# Nanobody variants at the strand and helix surface of SUMO1

Target, small ubiquitin-related modifier 1 (SUMO1): MSDQEAKPSTEDLGDKKEGEYIKLKVIGQDSSEIHFKVKMTTHLKKLKESYCQRQGVPMNSLRFLFEGQRIADNHTPKELGMEEEDVIEVYQEQTGGHSTV

Starting nanobody: QLQLQESGPGLVKPSETLSLTCTVSGGSVSNSTYSLGWIRQPPGKGLEWIGDILDGELISYNPSLENRVTISVDTSKNQFSLKLSSVTAADTAVYYCARLNWIGRGGFEIGVRGQGTLVTVSS

A model of the two together, with the target as the first chain:
Amino acid sequence: MSDQEAKPSTEDLGDKKEGEYIKLKVIGQDSSEIHFKVKMTTHLKKLKESYCQRQGVPMNSLRFLFEGQRIADNHTPKELGMEEEDVIEVYQEQTGGHSTV
Amino acid sequence: QLQLQESGPGLVKPSETLSLTCTVSGGSVSNSTYSLGWIRQPPGKGLEWIGDILDGELISYNPSLENRVTISVDTSKNQFSLKLSSVTAADTAVYYCARLNWIGRGGFEIGVRGQGTLVTVSS
Repeated sequence: MSDQEAKPSTEDLGDKKEGEYIKLKVIGQDSSEIHFKVKMTTHLKKLKESYCQRQGVPMNSLRFLFEGQRIADNHTPKELGMEEEDVIEVYQEQTGGHSTV
Repeated sequence: QLQLQESGPGLVKPSETLSLTCTVSGGSVSNSTYSLGWIRQPPGKGLEWIGDILDGELISYNPSLENRVTISVDTSKNQFSLKLSSVTAADTAVYYCARLNWIGRGGFEIGVRGQGTLVTVSS
């Protein structure tokens, strides 16, 4: 239990810059997770590329969804309204008609 | 050719923060074609990935450790660092900085690594 005292709040403006990092969870079909920290303004292409490298698959063999919507390479977390701890789901791209490993 | 060298204290008290730095030579912390990261091997156990950095800015963490792990980069010194907070005896291990080559299915190989540094968590 702590005492609290009202203190005048004279904040200039806001706060940190939009370059602040958020954590995103990328979850594959096998329930595996990789957690990434990205800036709100980072193009998500880097995240998609890193995930594909880890899985050993070509970039175009997977699609990445946030709340059911496909994430394009030039999208940013800010544009998509992503927040800390948000989840990106990964699915096979419907090009080859089979799963890849 | 790429060379990596760990530096930092070898003894850390429980509940404190383990802090290590990796100095990179013959290559760049900002390389976009491979990851540079931290791995560790507790006594008698296999290698455990802690986290890595790609292109000097995309940071990934092992989910089991992420609440305690901070990885940072200093491009002007061509270094990257590990801080692991609130350590316990379970964090005693040989720590390596390394170039990580991902081989699919979440697996990795160590391409180049430092000599390793034993960090003991003990009072």

The site spans a target strand, I34 to K39, and the neighboring helix, which carries K46 and R54. The nanobody's CDR2 pairs with the strand, sets L58 against target F36, K46 and L47, and forms salt bridges to K46 and R54. CDR3 also meets target R54.

Numbering runs sequentially along each chain, not by an antibody scheme. All structures and effects on binding are computed rather than measured. Each candidate is built on the parent sequence, meaning the best design so far.

## Around the end of the target helix

The first candidate, G107R, leaves predicted affinity about the same. Neither glycine nor arginine at this CDR3 position keeps a steady contact with the target, and the change is not carried forward.

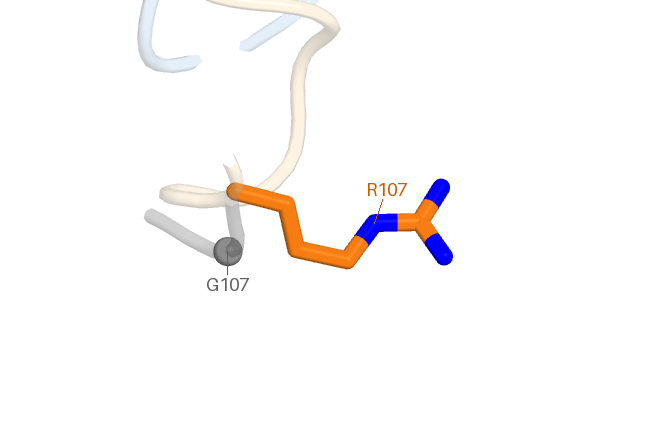
G107R, with the old side chain gray and the new one orange; target residues, blue in close-ups, are too distant to be drawn here. Here and below, any dashes link polar atoms that lie close in one sampled model; the text follows the consensus of the predictions, so the two can differ.

With D52W, I59Y and G104Q together, predicted affinity falls sharply. In the parent sequence, D52 forms a salt bridge with target R54, I59 pairs with the backbone of target K37, and G104 grazes the helix end. The candidate cannot be placed reliably on the target. Trading the salt bridge for a bulky ring is a plausible cause, but the changes are not separated.

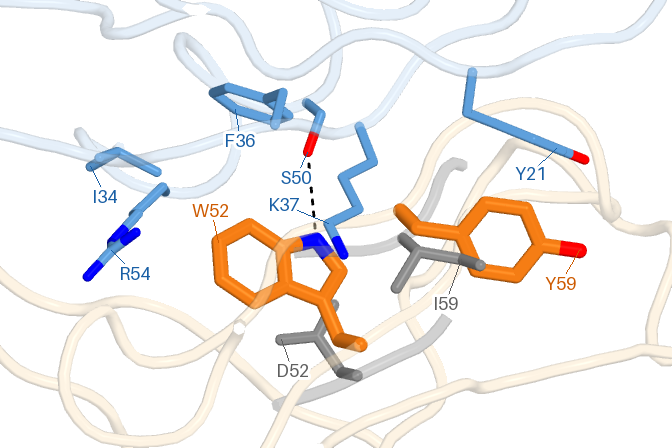
I59Y and D52W, with target Y21, F36, K37, S50 and R54.

S35Y is predicted to bind far better. Serine at this CDR1 position has no lasting contact, whereas tyrosine hydrogen-bonds to target S50 and Q53. The longer side chain apparently delivers a hydroxyl to a polar patch that serine cannot reach, outweighing the loss of binder W49's packing on target R54. S35Y enters the parent sequence.

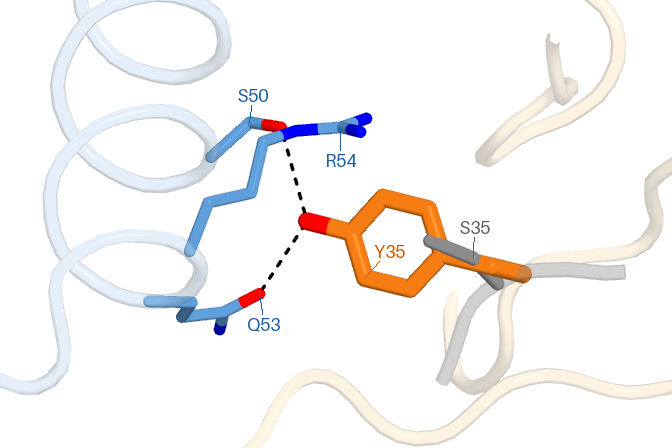
S35Y, with target S50, Q53 and R54.

G104Q alone is expected to hurt. Glycine brushes target Q53 through G56, while glutamine brushes only G56. Binder R105 loses its backbone hydrogen bond to target R54, although binder E66 gains a salt bridge to target K23. Glycine may permit a loop shape that glutamine disfavors.

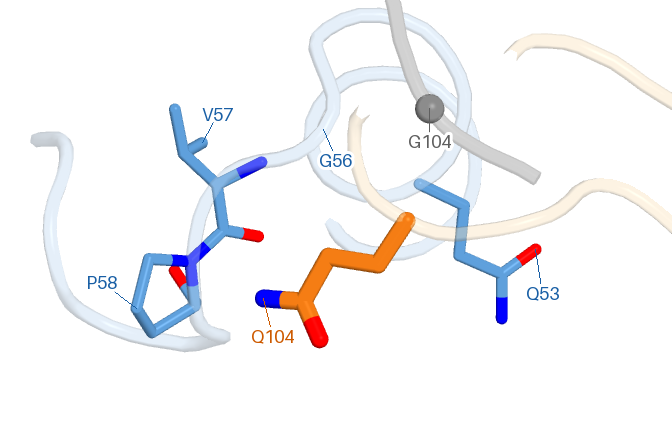
G104Q, with the old binder laid onto the new pose, near target Q53, G56, V57 and P58.

## The groove between target F36 and K46

The combination L54D, E57L and Y61I has a negative predicted effect. Binder position 54 goes from glancing contact to a salt bridge with target K46. L57 packs on that lysine, where the parent's E57 only skims target Y21 and K37. I61 retains tyrosine's backbone bond to target H35 and packing on K37. Binder N67 loses a hydrogen bond to target K23, but the contacts are mostly gains and do not explain the decline.

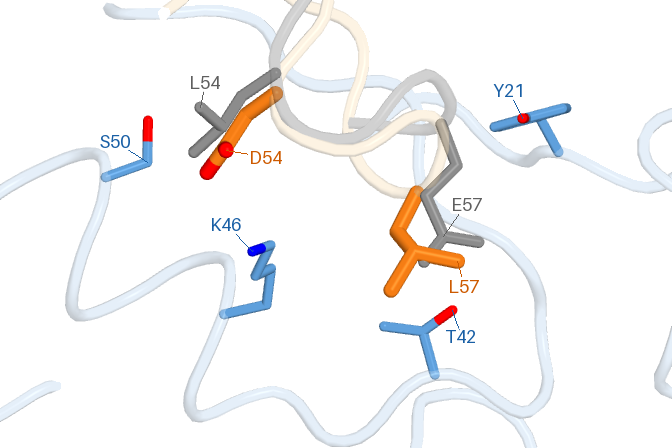
E57L and L54D, with target Y21, T42, K46 and S50.

L58D is predicted to bind far worse. Leucine rests against target F36, K46 and L47, and with aspartate no dependable bound arrangement emerges. A carboxylate probably pays heavily to shed water in this largely hydrophobic groove, even with a lysine nearby.

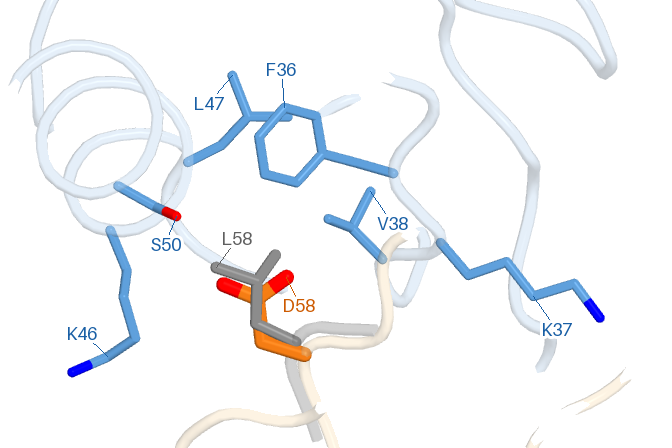
L58D laid onto the earlier design's pose, with target F36, V38, K46 and L47.

Predicted affinity decreases with E57K. Both side chains make only marginal contact with target Y21 and K37, so direct contacts offer no explanation. Longer-range repulsion from this lysine-rich surface is one possibility.

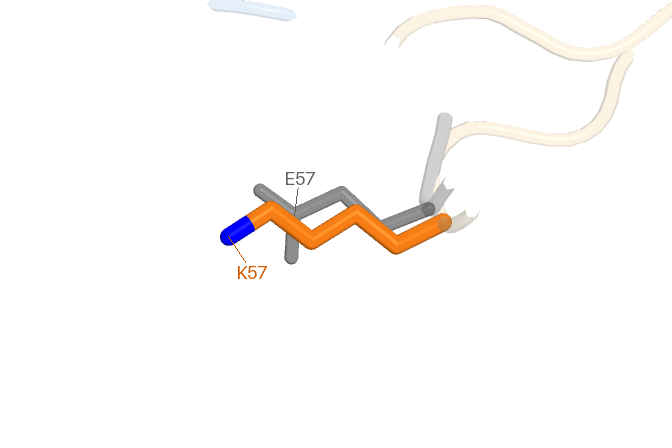
E57K, with the old binder laid onto the new pose and no target residue near enough to be drawn.

For E57N, the predicted effect is neutral. Asparagine skims target Y21 and K37 just as glutamate does. Taken with E57K, this suggests that position 57 can spare its negative charge but tolerates a positive one poorly. The parent sequence keeps E57.

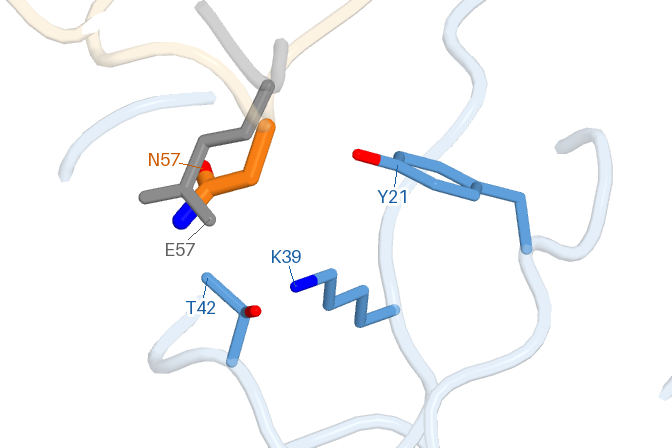
E57N, with target Y21, K39 and T42.

With L58Y, predicted affinity falls. Tyrosine keeps leucine's contacts with target K46 and L47, adds V38 and T42, and hydrogen-bonds to the H43 backbone, but it no longer packs against F36. At target K23, a salt bridge from binder E66 replaces the hydrogen bond from N67. A close fit against F36 may matter more than a wider spread of contacts.

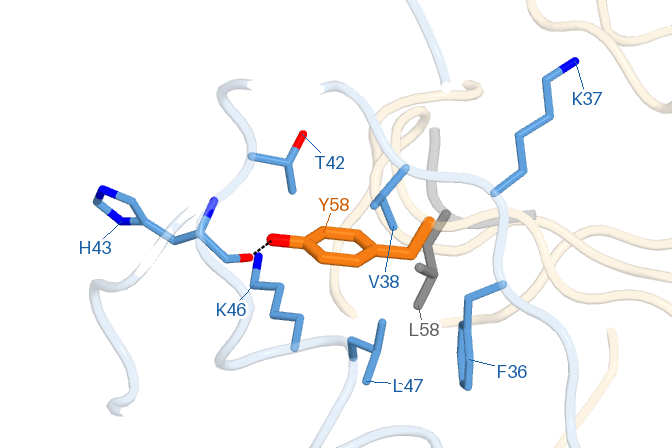
L58Y, with target F36, V38, T42, H43, K46 and L47.

A candidate carrying Y35F, E57L and L58I is expected to hurt binding greatly. F35 lies against target S50, Q53 and R54 but lacks the hydroxyl for tyrosine's hydrogen bonds. L57 stays peripheral, and I58 keeps leucine's partners while adding target V38. Binder G106 also loses its backbone bond to target R54. The missing hydrogen bonds are a likely contributor, though no single change can be blamed.

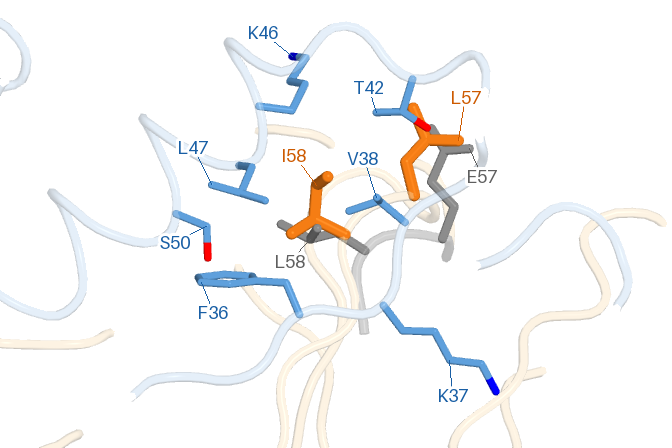
L58I and E57L, with target F36, K37, V38, K46 and L47.

## Target I34 and the helix face

Predicted affinity rises sharply with S60M. Serine touches target F36 and hydrogen-bonds to R54; methionine packs against both and reaches I34. This spot seems to suit a nonpolar side chain, which can lie against the phenyl ring and arginine's hydrocarbon stem.

Contacts shift along the strand too. Binder G56 and E57 gain backbone hydrogen bonds to target Y21 and K39, respectively, while target H35 loses its backbone bond with binder Y61 and its packing with P63. S60M joins S35Y in the parent sequence.

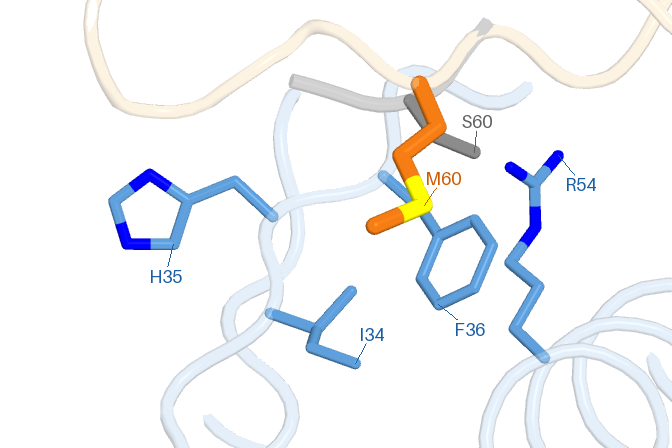
S60M, with target I34, H35, F36 and R54.

The Y35I candidate is predicted to bind worse. Tyrosine hydrogen-bonds to target S50 and Q53 and leans on S50 and R54, whereas isoleucine hardly reaches Q53 and R54. Serine, phenylalanine and isoleucine at this position all fit the idea that length and a hydroxyl are needed together.

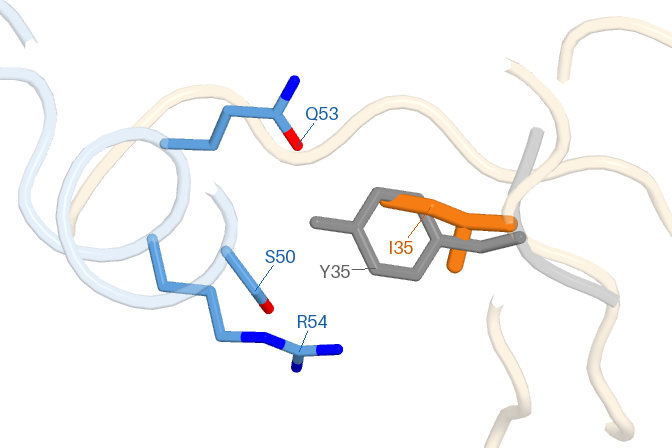
Y35I, with target S50, Q53 and R54.

D55L brings a large decrease in predicted affinity. Leucine still lies against target K46 but cannot form aspartate's salt bridge, and the backbone bond from binder E57 to target K39 disappears. Packing alone appears to be a poor substitute for the charge pair.

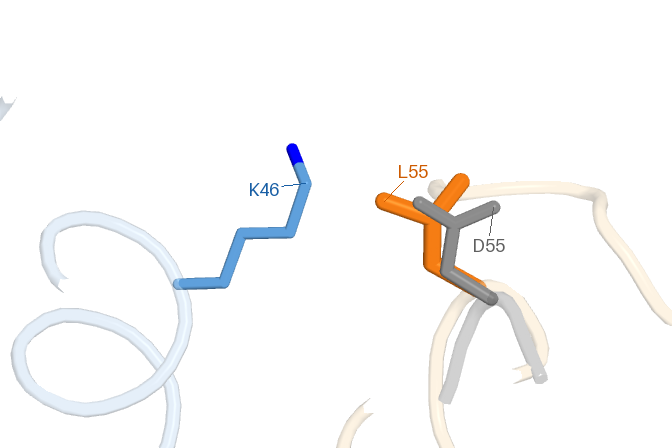
D55L, with target K46.

Together, S30I, M60V and L100I are expected to help. Binder positions 30 and 100 have no steady target contact before or after, and valine keeps methionine's packing on target I34, F36 and R54. In CDR3, R105 and G106 gain backbone bonds to target Q55 and R54, respectively. R105 meanwhile gives up a salt bridge to target D30 and packing on Q55, and binder Y35 stops packing on target R54. The loop may settle more favorably, but the credit cannot be assigned to one change. All three enter the parent sequence.

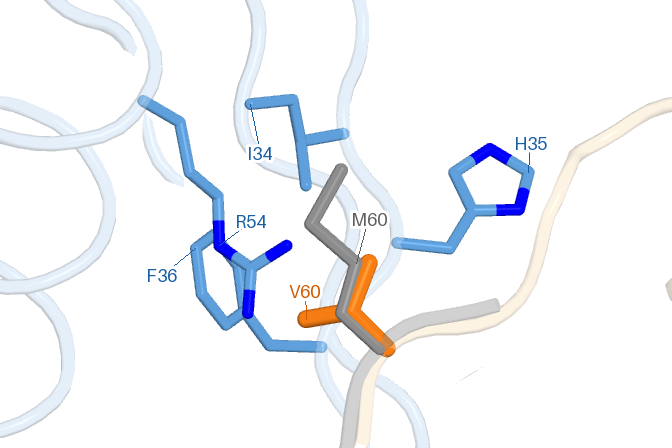
M60V, with target I34, H35, F36 and R54.

## The strand edge and the CDR3 loop

For N31S, L36W and I59V, the predicted effect is negative. Binder positions 31 and 36 remain without stable target contacts, and V59 preserves isoleucine's packing on target Y21 and backbone bond to K37. Binder E57, however, loses its backbone bond to target K39. A bulky tryptophan could disturb the nanobody's own packing, but this candidate does not isolate that effect.

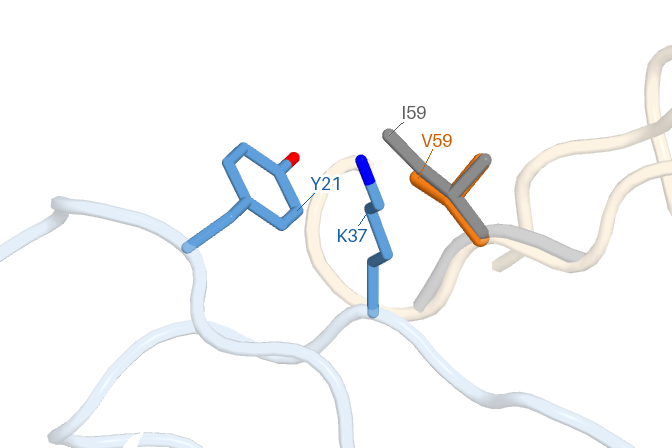
I59V, with target Y21 and K37.

Predicted affinity is essentially unchanged by I100L, W102F and R105G. Binder position 100 stays out of the interface, and phenylalanine covers target R54 as tryptophan does. G105 lacks R105's backbone bonds to target R54 and Q55, and binder G106 loses its bond to R54. These bonds may contribute little, or another change may offset their loss. The parent sequence is retained.

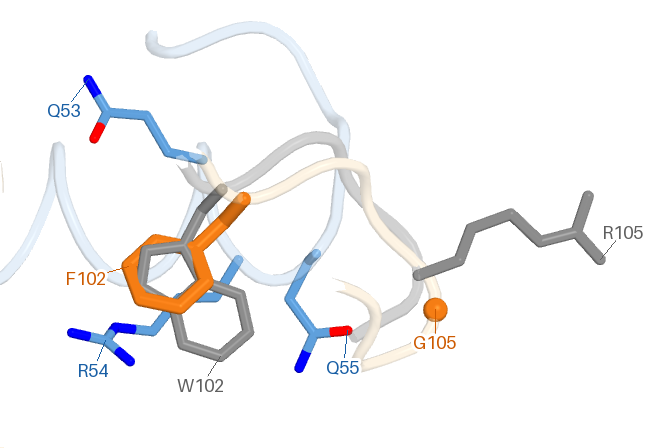
R105G and W102F, with target Q53, R54 and Q55.

## The whole interface

The best design overall differs from the start by S30I, S35Y, S60V and L100I. It is predicted to bind far better than the start, and its interface is modelled with confidence.

Final sequence: QLQLQESGPGLVKPSETLSLTCTVSGGSVINSTYYLGWIRQPPGKGLEWIGDILDGELIVYNPSLENRVTISVDTSKNQFSLKLSSVTAADTAVYYCARINWIGRGGFEIGVRGQGTLVTVSS

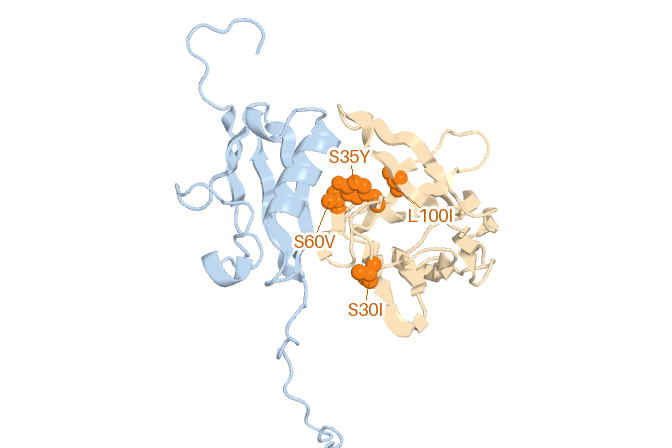
The final complex, with the target pale blue, the binder pale orange and side chains that differ from the start as orange spheres.

The predictions favor a binder whose CDR2 backbone pairs with target K37 and K39 while nonpolar side chains fill the adjoining groove. That means leucine at 58, against target F36, V38 and L47, and methionine or valine at 60, against target I34, F36 and R54. Along the helix they favor tyrosine at 35 for target S50 and Q53, and aspartate at 55 for target K46. Aspartate at 52 probably serves target R54 similarly, though it is never changed alone. In CDR3, glycine is preferred to glutamine at 104, and either tryptophan or phenylalanine at 102 appears acceptable.

The predictions disfavor aspartate or tyrosine at binder position 58, lysine at 57, a nonpolar replacement at 55, and side chains at 35 that cannot carry a hydroxyl to the target helix.